Antibody variants against a Streptomyces carrier domain-containing protein

An aspartate on one helix stands out for its charge in a site rich in alanine, glycine and proline. It belongs to the target, a carrier domain-containing protein from Streptomyces, of which the sequence here may be a single domain. The binder is an antibody Fv with a heavy chain (HC) and a light chain (LC). Every structure and binding effect below is computed rather than measured.

Target sequence: MSGLHDEIAQRLSDTLGIDKSLITPDVTFVELKIDSLALVEFSVILDEEYGVPPLHLTPDSTIGEAVALVAAAMTGPAEAAS

Starting antibody: VH: QVQLQESGPGLVKPSETLSLTCTVSGFITDDDVHHWVRQAPGKGLEWLGVIVPGGFTFYNTPFTSRLTISVDTSKNQFSLKLSSVTAADTAVYYCARNNLDDGGHWGQGTLVTVSS VL: EIVLTQSPDFQSVTPKEKVTITCRASQSVSKYLHWYQQKPDQSPKLLIKHASTLLSGIPSRFSGSGSGTDFTLTINSLEAEDAATYYCQQNLDIPYTFGQGTKLEIK

Co-folded model of the target and the binder:
């Protein structure tokens, strides 16, 4: 599993109290008992951590799909000259 | 410092498949996000698509039937294949990489000309 | 698909003058609008992310403003090295899109 998956799983665990061992790529938000309201709260955290816009997630989305959407939405290459 | 370099044929015949490889000077990890962007001569930038952790891909709408982006972590490479090309696909092709730890980088670009 | 329209397409400018470039989105992109600079024969370079956040190493004469549909890139005192084409880009929704570009030339 990716480091981004692990970070997102940690955020879910910290924010919503879900056992991190249950947060696998194939599990859905509804299987983790995360409803639409909790998903809204989670998107605020994702914006704060990764600068990503609200994602089009539903309770039927998997964690793997959420990780993929976060990754795709991260700002493109930044060339910070040193 | 991570560097990216596009490589592949500079000339492709119409109806054939354009194939490019981007080589990363460091390691490709499970956290890397890989984009392809192109620019027709004298024109603007066009986002083509992305491959993300977990192997998911997202493509720009006109390319969904013709475009494949893939990654080979063992070779530190990611690739673009664009099938059924026409003169409209003539462009400079850029690879780009984003990563949680070191931000993002662009390749230098490679011109691909589609001509008989 | 979200269309980004820049204005002007082209501008010839005297050094030391203030330059403004606008980007209008066909629907709100909130803060998820970014500005790139591309010099001839070079890859694009990100200048500003999330409408107004200047990246490290970018000169302070560059600034960005706006939210929703209307955005502005400003160069407060143009230098010769700023001759380039500037693009706005949105990442609110896939497909990600760029504006058509604004080319700046120095008189």
């Amino acid at each position: 599993m990716s480091g981004l998956h692990d970070e997102i799983a940690q955020r879910l665990s910290d924010t919503l109290g879900i056992d991190k061992s249950l947060i696998t790529p194939d599990v859905t938000f509804v299987e983790l008992k995360i409803d639409s309201l909790a998903l809204v709260e989670f998107s605020v955290i994702l914006d704060e951590e990764y600068g990503v816009p609200p994602l089009h997630l539903t309770p039927d989305s998997t964690i793997g799909e959420a990780v993929a959407l976060v990754a795709a939405a991260m700002t493109g290459p930044a060339e910070a000259a040193s | 410092q991570v560097q990216l370099q596009e490589s592949g044929p500079g000339l492709v015949k119409p109806s054939e498949t354009l194939s490019l490889t981007c080589t990363v000077s460091g390691f490709i990890t499970d956290d890397d996000v890989h984009h392809w962007v192109r620019q027709a001569p004298g024109k603007g930038l066009e986002w083509l698509g992305v491959i993300v952790p977990g192997g998911f891909t997202f493509y720009n709408t006109p390319f969904t039937s013709r475009l494949t982006i893939s990654v080979d972590t063992s070779k530190n490479q990611f690739s673009l294949k664009l099938s059924s090309v026409t003169a409209a696909d003539t462009a400079v092709y850029y690879c780009a990489r984003n990563n949680l730890d070191d931000g993002g980088h662009w390749g230098q670009g490679t011109l691909v000309t589609v001509s008989s | 698909e979200i269309v980004l329209t820049q204005s002007p397409d082209f501008q010839s400018v005297t050094p030391k003058e203030k330059v403004t470039i606008t980007c209008r989105a066909s629907q709100s992109v909130s803060k998820y609008l970014h500005w790139y600079q591309q010099k001839p024969d070079q890859s694009p370079k990100l200048l500003i992310k999330h409408a107004s956040t200047l990246l490290s190493g970018i000169p302070s004469r560059f600034s960005g403003s706006g939210s929703g549909t209307d955005f502005t890139l400003t160069i407060n005192s143009l230098e010769a090295e700023d001759a380039a084409t500037y693009y706005c880009q949105q990442n609110l929704d896939i497909p990600y899109t760029f504006g058509q570009g604004t080319k700046l030339e120095i008189k």

Residues are numbered sequentially along each chain, not by an antibody scheme. Each step makes a change to the parent sequence, meaning the best design so far.

Q: Step 1. True or false: LC Tyr32Ala is predicted to weaken binding to the target.

A: True, and by a large margin. In CDR-L1, Tyr32 hydrogen bonds to target Asp47 and the backbone of target Val52, while resting against target Val52, Pro53 and Pro54. Alanine has neither the ring nor the hydroxyl, and the antibody can no longer be placed reliably on the target. The tyrosine stays.

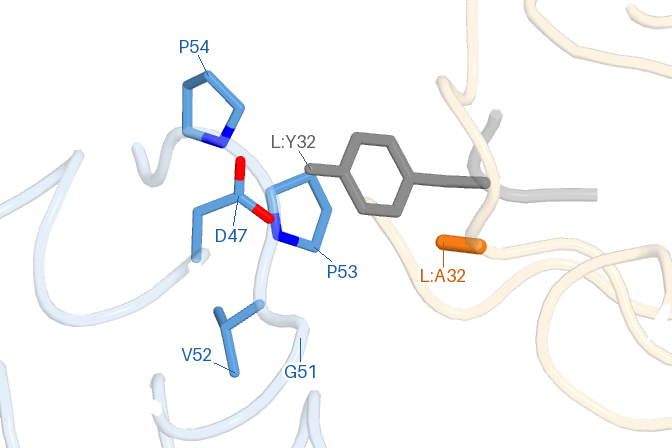
LC Tyr32Ala, with the old side chain in gray, the new one in orange, and target Asp47, Val52, Pro53 and Pro54 in blue. The close-ups each come from a single predicted structure, whose polar contacts are dashed; the text follows the consensus of the predictions, so the two can differ.

Q: Step 2. Explain whether HC Asp31Ser gains or loses predicted affinity compared with the parent sequence.

A: Neither; predicted affinity is about the same. Asp31 in CDR-H1 lies against target Ser2 and Gly3 and hydrogen bonds to the backbone of target Gly3 and Leu4. Serine only grazes the latter two, and packing shifts elsewhere, so those bonds appear dispensable. The change is not kept.

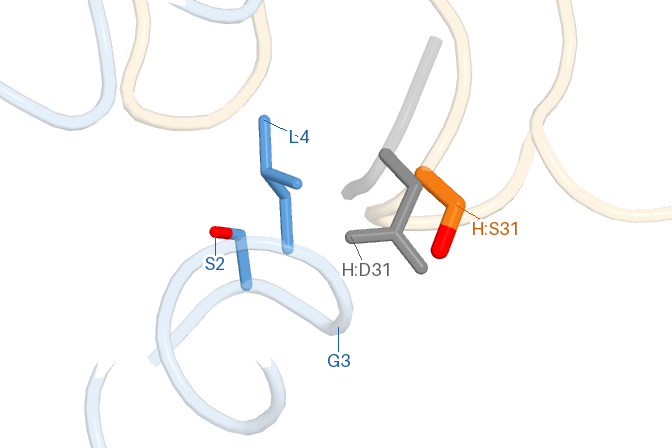
HC Asp31Ser beside target Ser2, Gly3 and Leu4.

Q: Step 3. How does LC Tyr32Leu compare with the parent sequence in predicted affinity?

A: It falls far short. Leucine is sizeable and hydrophobic, yet no dependable model of the complex emerges. Nonpolar bulk alone seems unable to replace a flat ring against target Pro53 and hydrogen bonds to target Asp47 and Val52.

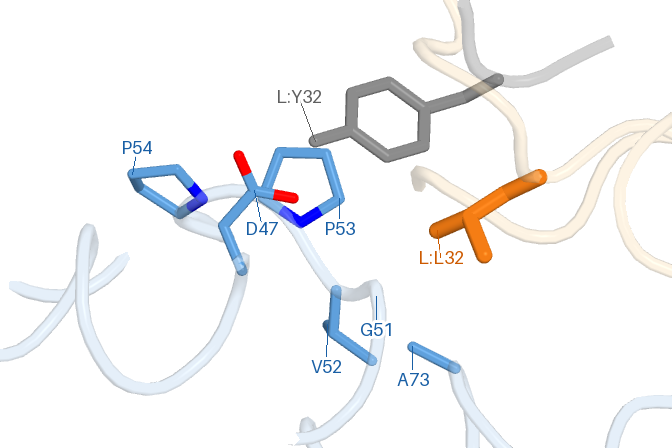
LC Tyr32Leu with target Asp47, Val52, Pro53, Pro54 and Ala73.

Q: Step 4. True or false: HC Phe56Ile makes the antibody a weaker predicted binder.

A: False; its modelled binding barely shifts. Phe56 in CDR-H2 spans Gly64, Glu65 and Ala68 on a target helix, whereas isoleucine reaches only Ala68. The ring's wider coverage apparently adds little, though a new contact between LC Leu55 and target Ala80 may compensate. The parent sequence stands.

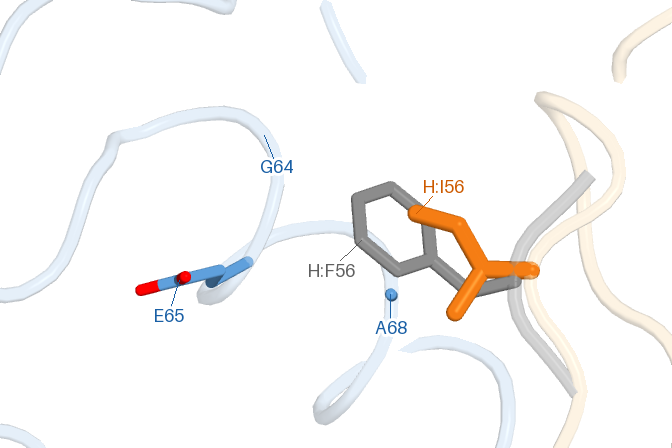
HC Phe56Ile beside target Gly64, Glu65 and Ala68.

Q: Step 5. Explain whether LC Ile94Leu is expected to gain or lose affinity.

A: Neither; computed affinity is conserved. This CDR-L3 residue brushes target Ala72 as isoleucine and target Leu69 as leucine. Swapping similar side chains with so little contact plausibly matters little, and isoleucine is retained.

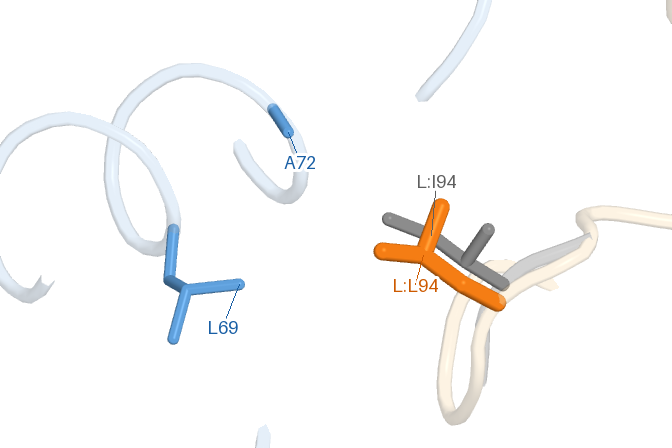
LC Ile94Leu with target Leu69 and Ala72.

Q: Step 6. How does the predicted affinity of HC Asp30Glu compare with that of the parent sequence?

A: The two match closely. Either acid at this CDR-H1 position sits against target Ser2. Glutamate keeps the charge and its extra length finds no new partner, so the result is unsurprising. Aspartate stays.

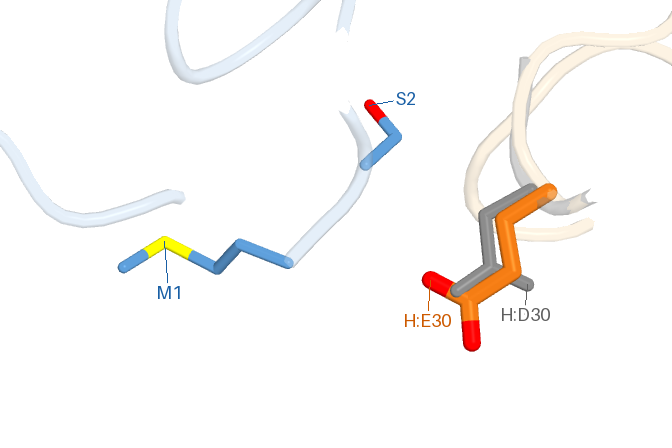
HC Asp30Glu near target Met1 and Ser2.

Q: Step 7. True or false: HC Asn98Leu weakens predicted binding.

A: False, it is predicted to bind far more strongly. Asn98 in CDR-H3 hydrogen bonds to the backbone of target Thr75. Leucine gives up that bond to lie along target Met74, Thr75 and Gly76, and LC His34 now meets target Thr75 too. A nonpolar fit against this loop seems to outweigh both the bond and the contacts lost elsewhere with target Ser2, Pro77 and Ala78. HC Leu98 joins the parent sequence.

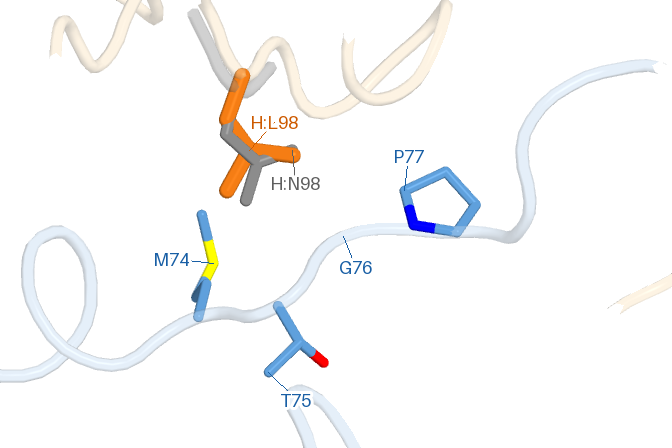
HC Asn98Leu with target Met74, Thr75, Gly76 and Pro77.

Q: Step 8. Explain whether LC Leu92Met gains or loses predicted affinity relative to the new parent sequence.

A: It gains affinity in the prediction. Leu92 in CDR-L3 presses against target Pro53, while the more flexible methionine only skims target Pro53 and Pro54. These contacts do not explain the gain. LC Met92 is carried forward with HC Leu98.

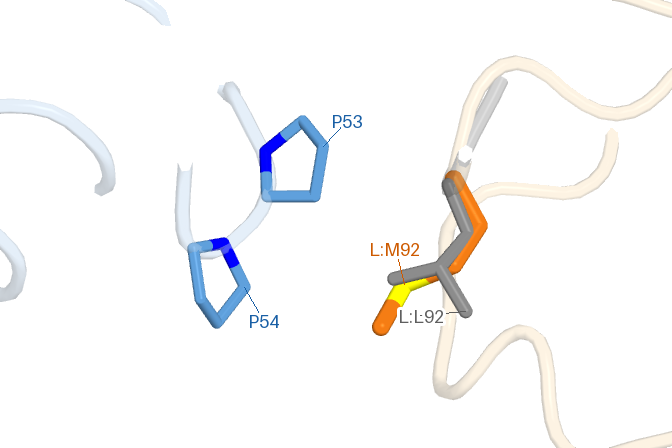
LC Leu92Met beside target Pro53 and Pro54.

Q: Step 9. How does HC Leu100Met measure up to the parent sequence in modelled affinity?

A: It is a close match. Both side chains reach from CDR-H3 to target Leu4 and Met74, and methionine also touches target Glu7. Further contacts appear between LC and target Ala78 and Glu79, but added contact need not mean tighter binding. Leucine is retained.

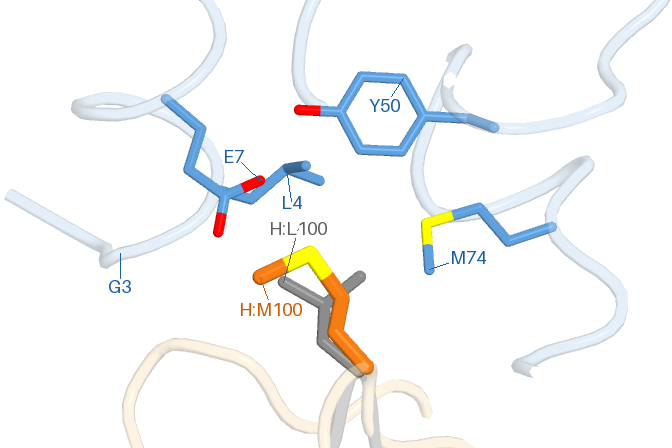
HC Leu100Met among target Leu4, Glu7, Tyr50 and Met74.

Q: Step 10. True or false: HC Phe58Leu is predicted to give a weaker binder.

A: True, a much weaker one. Phe58 in CDR-H2 covers Ala68, Leu69 and Ala72 on the target helix, and leucine keeps only Leu69. Alanines leave a shallow surface, which a broad ring probably covers better than a branched side chain can. Phenylalanine stays.

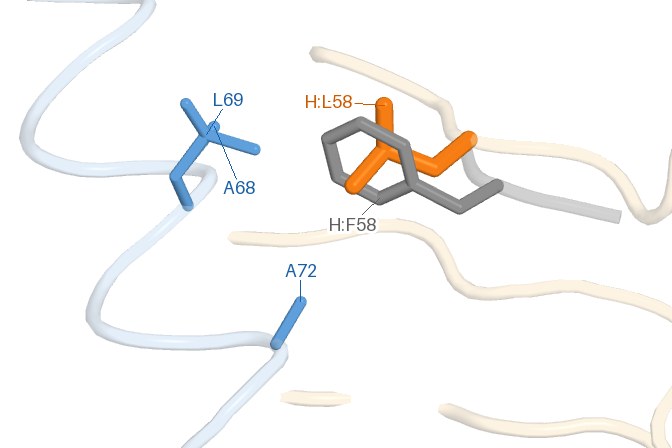
HC Phe58Leu with target Ala68, Leu69 and Ala72.

Q: Step 11. Explain whether LC Tyr96Val gains or loses computed affinity.

A: It loses a great deal. Tyr96 in CDR-L3 rests on target Ala72 and hydrogen bonds to the backbone of target Ala72 and Ala73. Valine, short and without a hydroxyl, makes no lasting contact, and the antibody shifts on the target. This suggests that the tyrosine anchors it at the end of the helix.

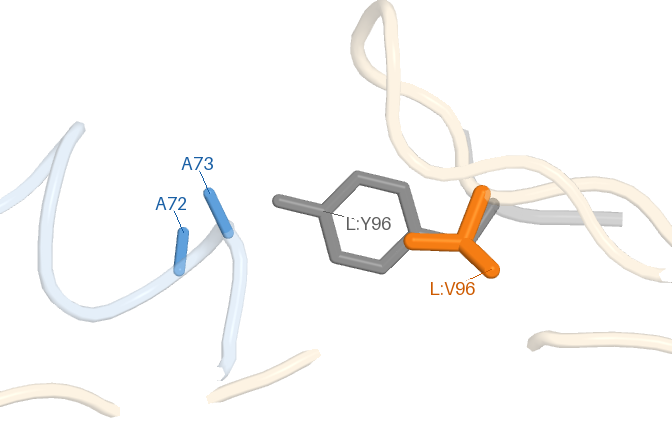
LC Tyr96Val beside target Ala72 and Ala73.

Q: Step 12. Where does HC Leu98Gly stand against the parent sequence in predicted affinity?

A: Far below it. Without a side chain, the position loses its hold on target Met74, Thr75 and Gly76. The antibody moves, and LC His34 parts from target Thr75. Glycine probably leaves a gap and may also loosen CDR-H3.

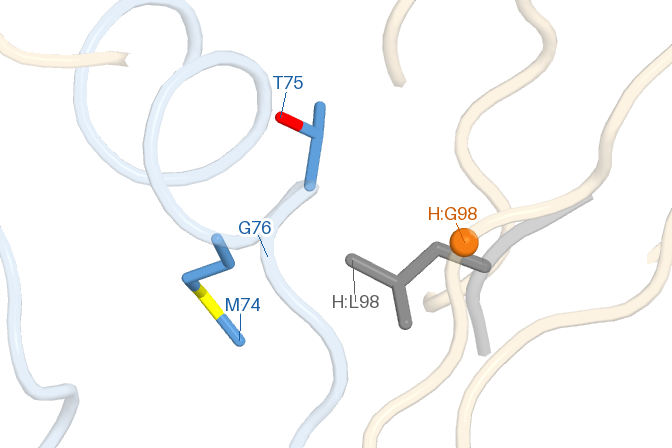
HC Leu98Gly with target Met74, Thr75 and Gly76.

Q: Step 13. True or false: LC His34Tyr weakens modelled binding.

A: True, it is predicted to be far weaker. Either ring at this CDR-L1 position touches target Thr75, but with tyrosine the antibody settles differently: HC Leu98 loses target Gly76 while HC Trp106 meets target Pro77. The larger ring may crowd the space beside the target loop. Histidine stays.

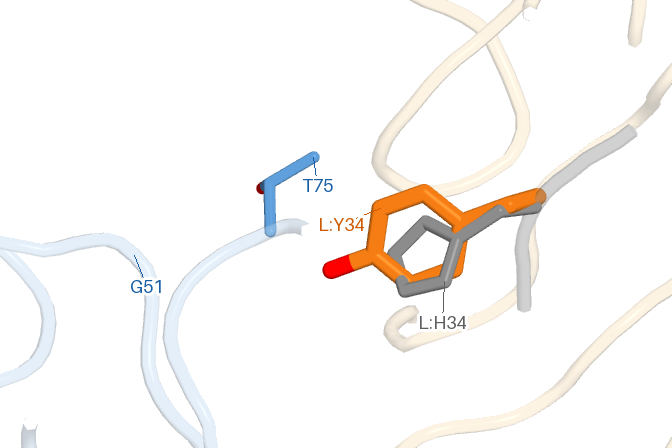
LC His34Tyr near target Gly51 and Thr75.

Q: Step 14. Explain whether LC Tyr32Gly is expected to gain or lose affinity against the parent sequence.

A: Predicted affinity drops sharply. Glycine removes the side chain that bonds to target Asp47 and Val52 and leans on target Pro53. As with alanine and leucine, no trustworthy bound arrangement is found, so the changes adopted so far do not seem to lessen the need for this tyrosine.

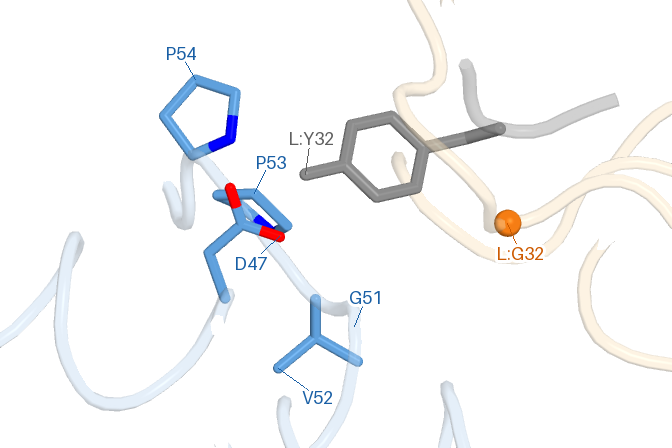
LC Tyr32Gly with target Asp47, Val52, Pro53 and Pro54.

Q: Step 15. How does HC Gly103Pro compare with the parent sequence in computed affinity?

A: It is predicted to outperform the parent sequence. Gly103 in CDR-H3 has no stable contact, whereas proline nestles against Pro77 and Ala80 in the target's tail. Backbone hydrogen bonds form between HC Asp101 and target Ala81 and between LC Ser56 and target Ala78. LC Lys49 also meets that Ala78, although HC Leu98 lets go of target Gly76. Proline plausibly both adds nonpolar surface and stiffens CDR-H3 in a shape that suits the tail. The change is kept.

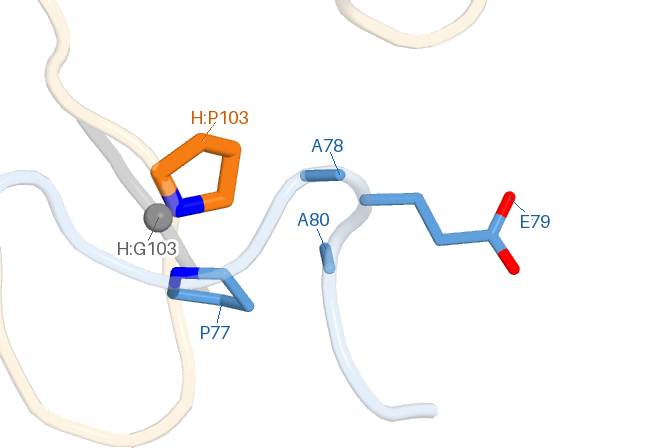
HC Gly103Pro beside target Pro77, Ala78, Glu79 and Ala80.

Q: Step 16. True or false: with HC Pro103 in place, HC Phe58Leu weakens predicted binding.

A: True, and again severely. Where phenylalanine covers target Ala68, Leu69 and Ala72, leucine now only grazes Ala72. The added contacts with the tail apparently cannot make up for a poorly covered helix.

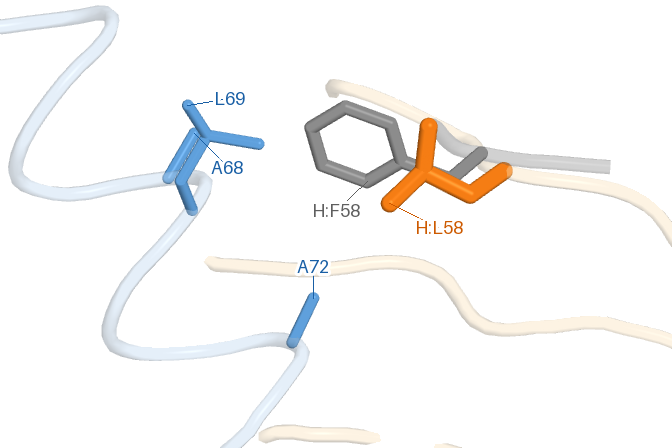
HC Phe58Leu beside target Ala68, Leu69 and Ala72.

Q: Step 17. Explain whether HC Leu98Trp gains or loses predicted affinity.

A: It loses affinity in the prediction. Leucine lies against target Met74 and Thr75; tryptophan instead hydrogen bonds to the backbone of target Met74 and rests on target Thr75 and Gly76. Taken with asparagine and glycine, this suggests that a medium-sized nonpolar side chain fitted against target Met74 is worth more here than bulk or a hydrogen bond. Leucine stays.

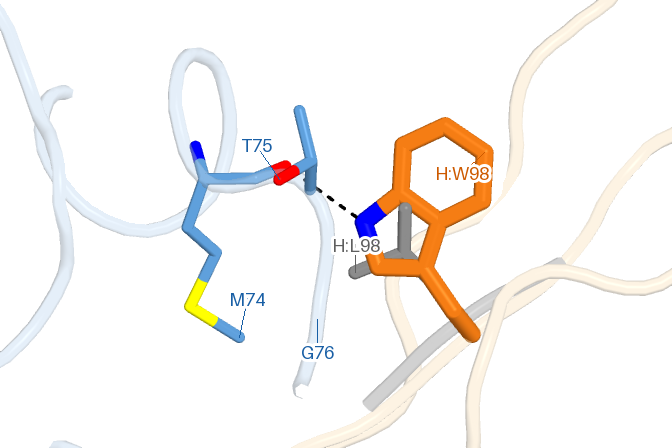
HC Leu98Trp with target Met74, Thr75 and Gly76.

The best design overall combines HC Asn98Leu, LC Leu92Met and HC Gly103Pro. It is predicted to bind far better than the starting antibody, and its interface is modelled with confidence.

Final antibody: VH: QVQLQESGPGLVKPSETLSLTCTVSGFITDDDVHHWVRQAPGKGLEWLGVIVPGGFTFYNTPFTSRLTISVDTSKNQFSLKLSSVTAADTAVYYCARLNLDDPGHWGQGTLVTVSS VL: EIVLTQSPDFQSVTPKEKVTITCRASQSVSKYLHWYQQKPDQSPKLLIKHASTLLSGIPSRFSGSGSGTDFTLTINSLEAEDAATYYCQQNMDIPYTFGQGTKLEIK

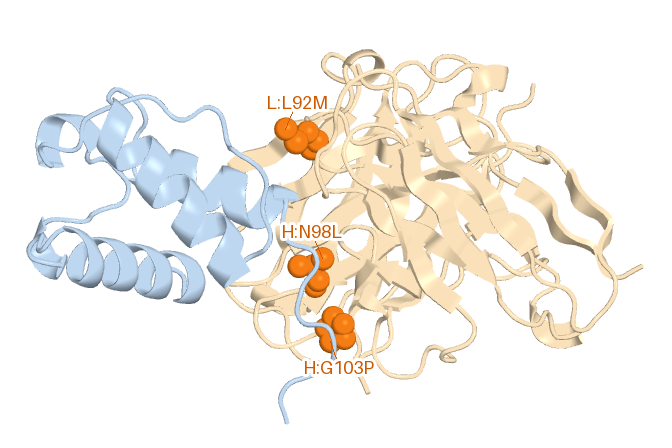
The whole final complex, with the target in pale blue, the antibody in pale orange, and the side chains of HC Leu98, HC Pro103 and LC Met92 as orange spheres.

Against this target, the predictions favor an interface carried by aromatic side chains. LC Tyr32 engages target Asp47 and the loop around target Val52, LC Tyr96 bonds to the backbone at target Ala72 and Ala73, and HC Phe58 covers the adjoining helix face. Along the target's tail, they favor a medium-sized nonpolar residue, leucine, at HC 98 and proline at HC 103. Methionine is preferred to leucine at LC 92, for reasons the contacts leave open.

HC positions 30, 31, 56 and 100 and LC position 94 each tolerate the one substitute tried, without predicted gain. The changes to avoid, by these predictions, are trading the key aromatic rings for smaller side chains, placing asparagine, glycine or tryptophan at HC 98, and enlarging LC His34 to tyrosine.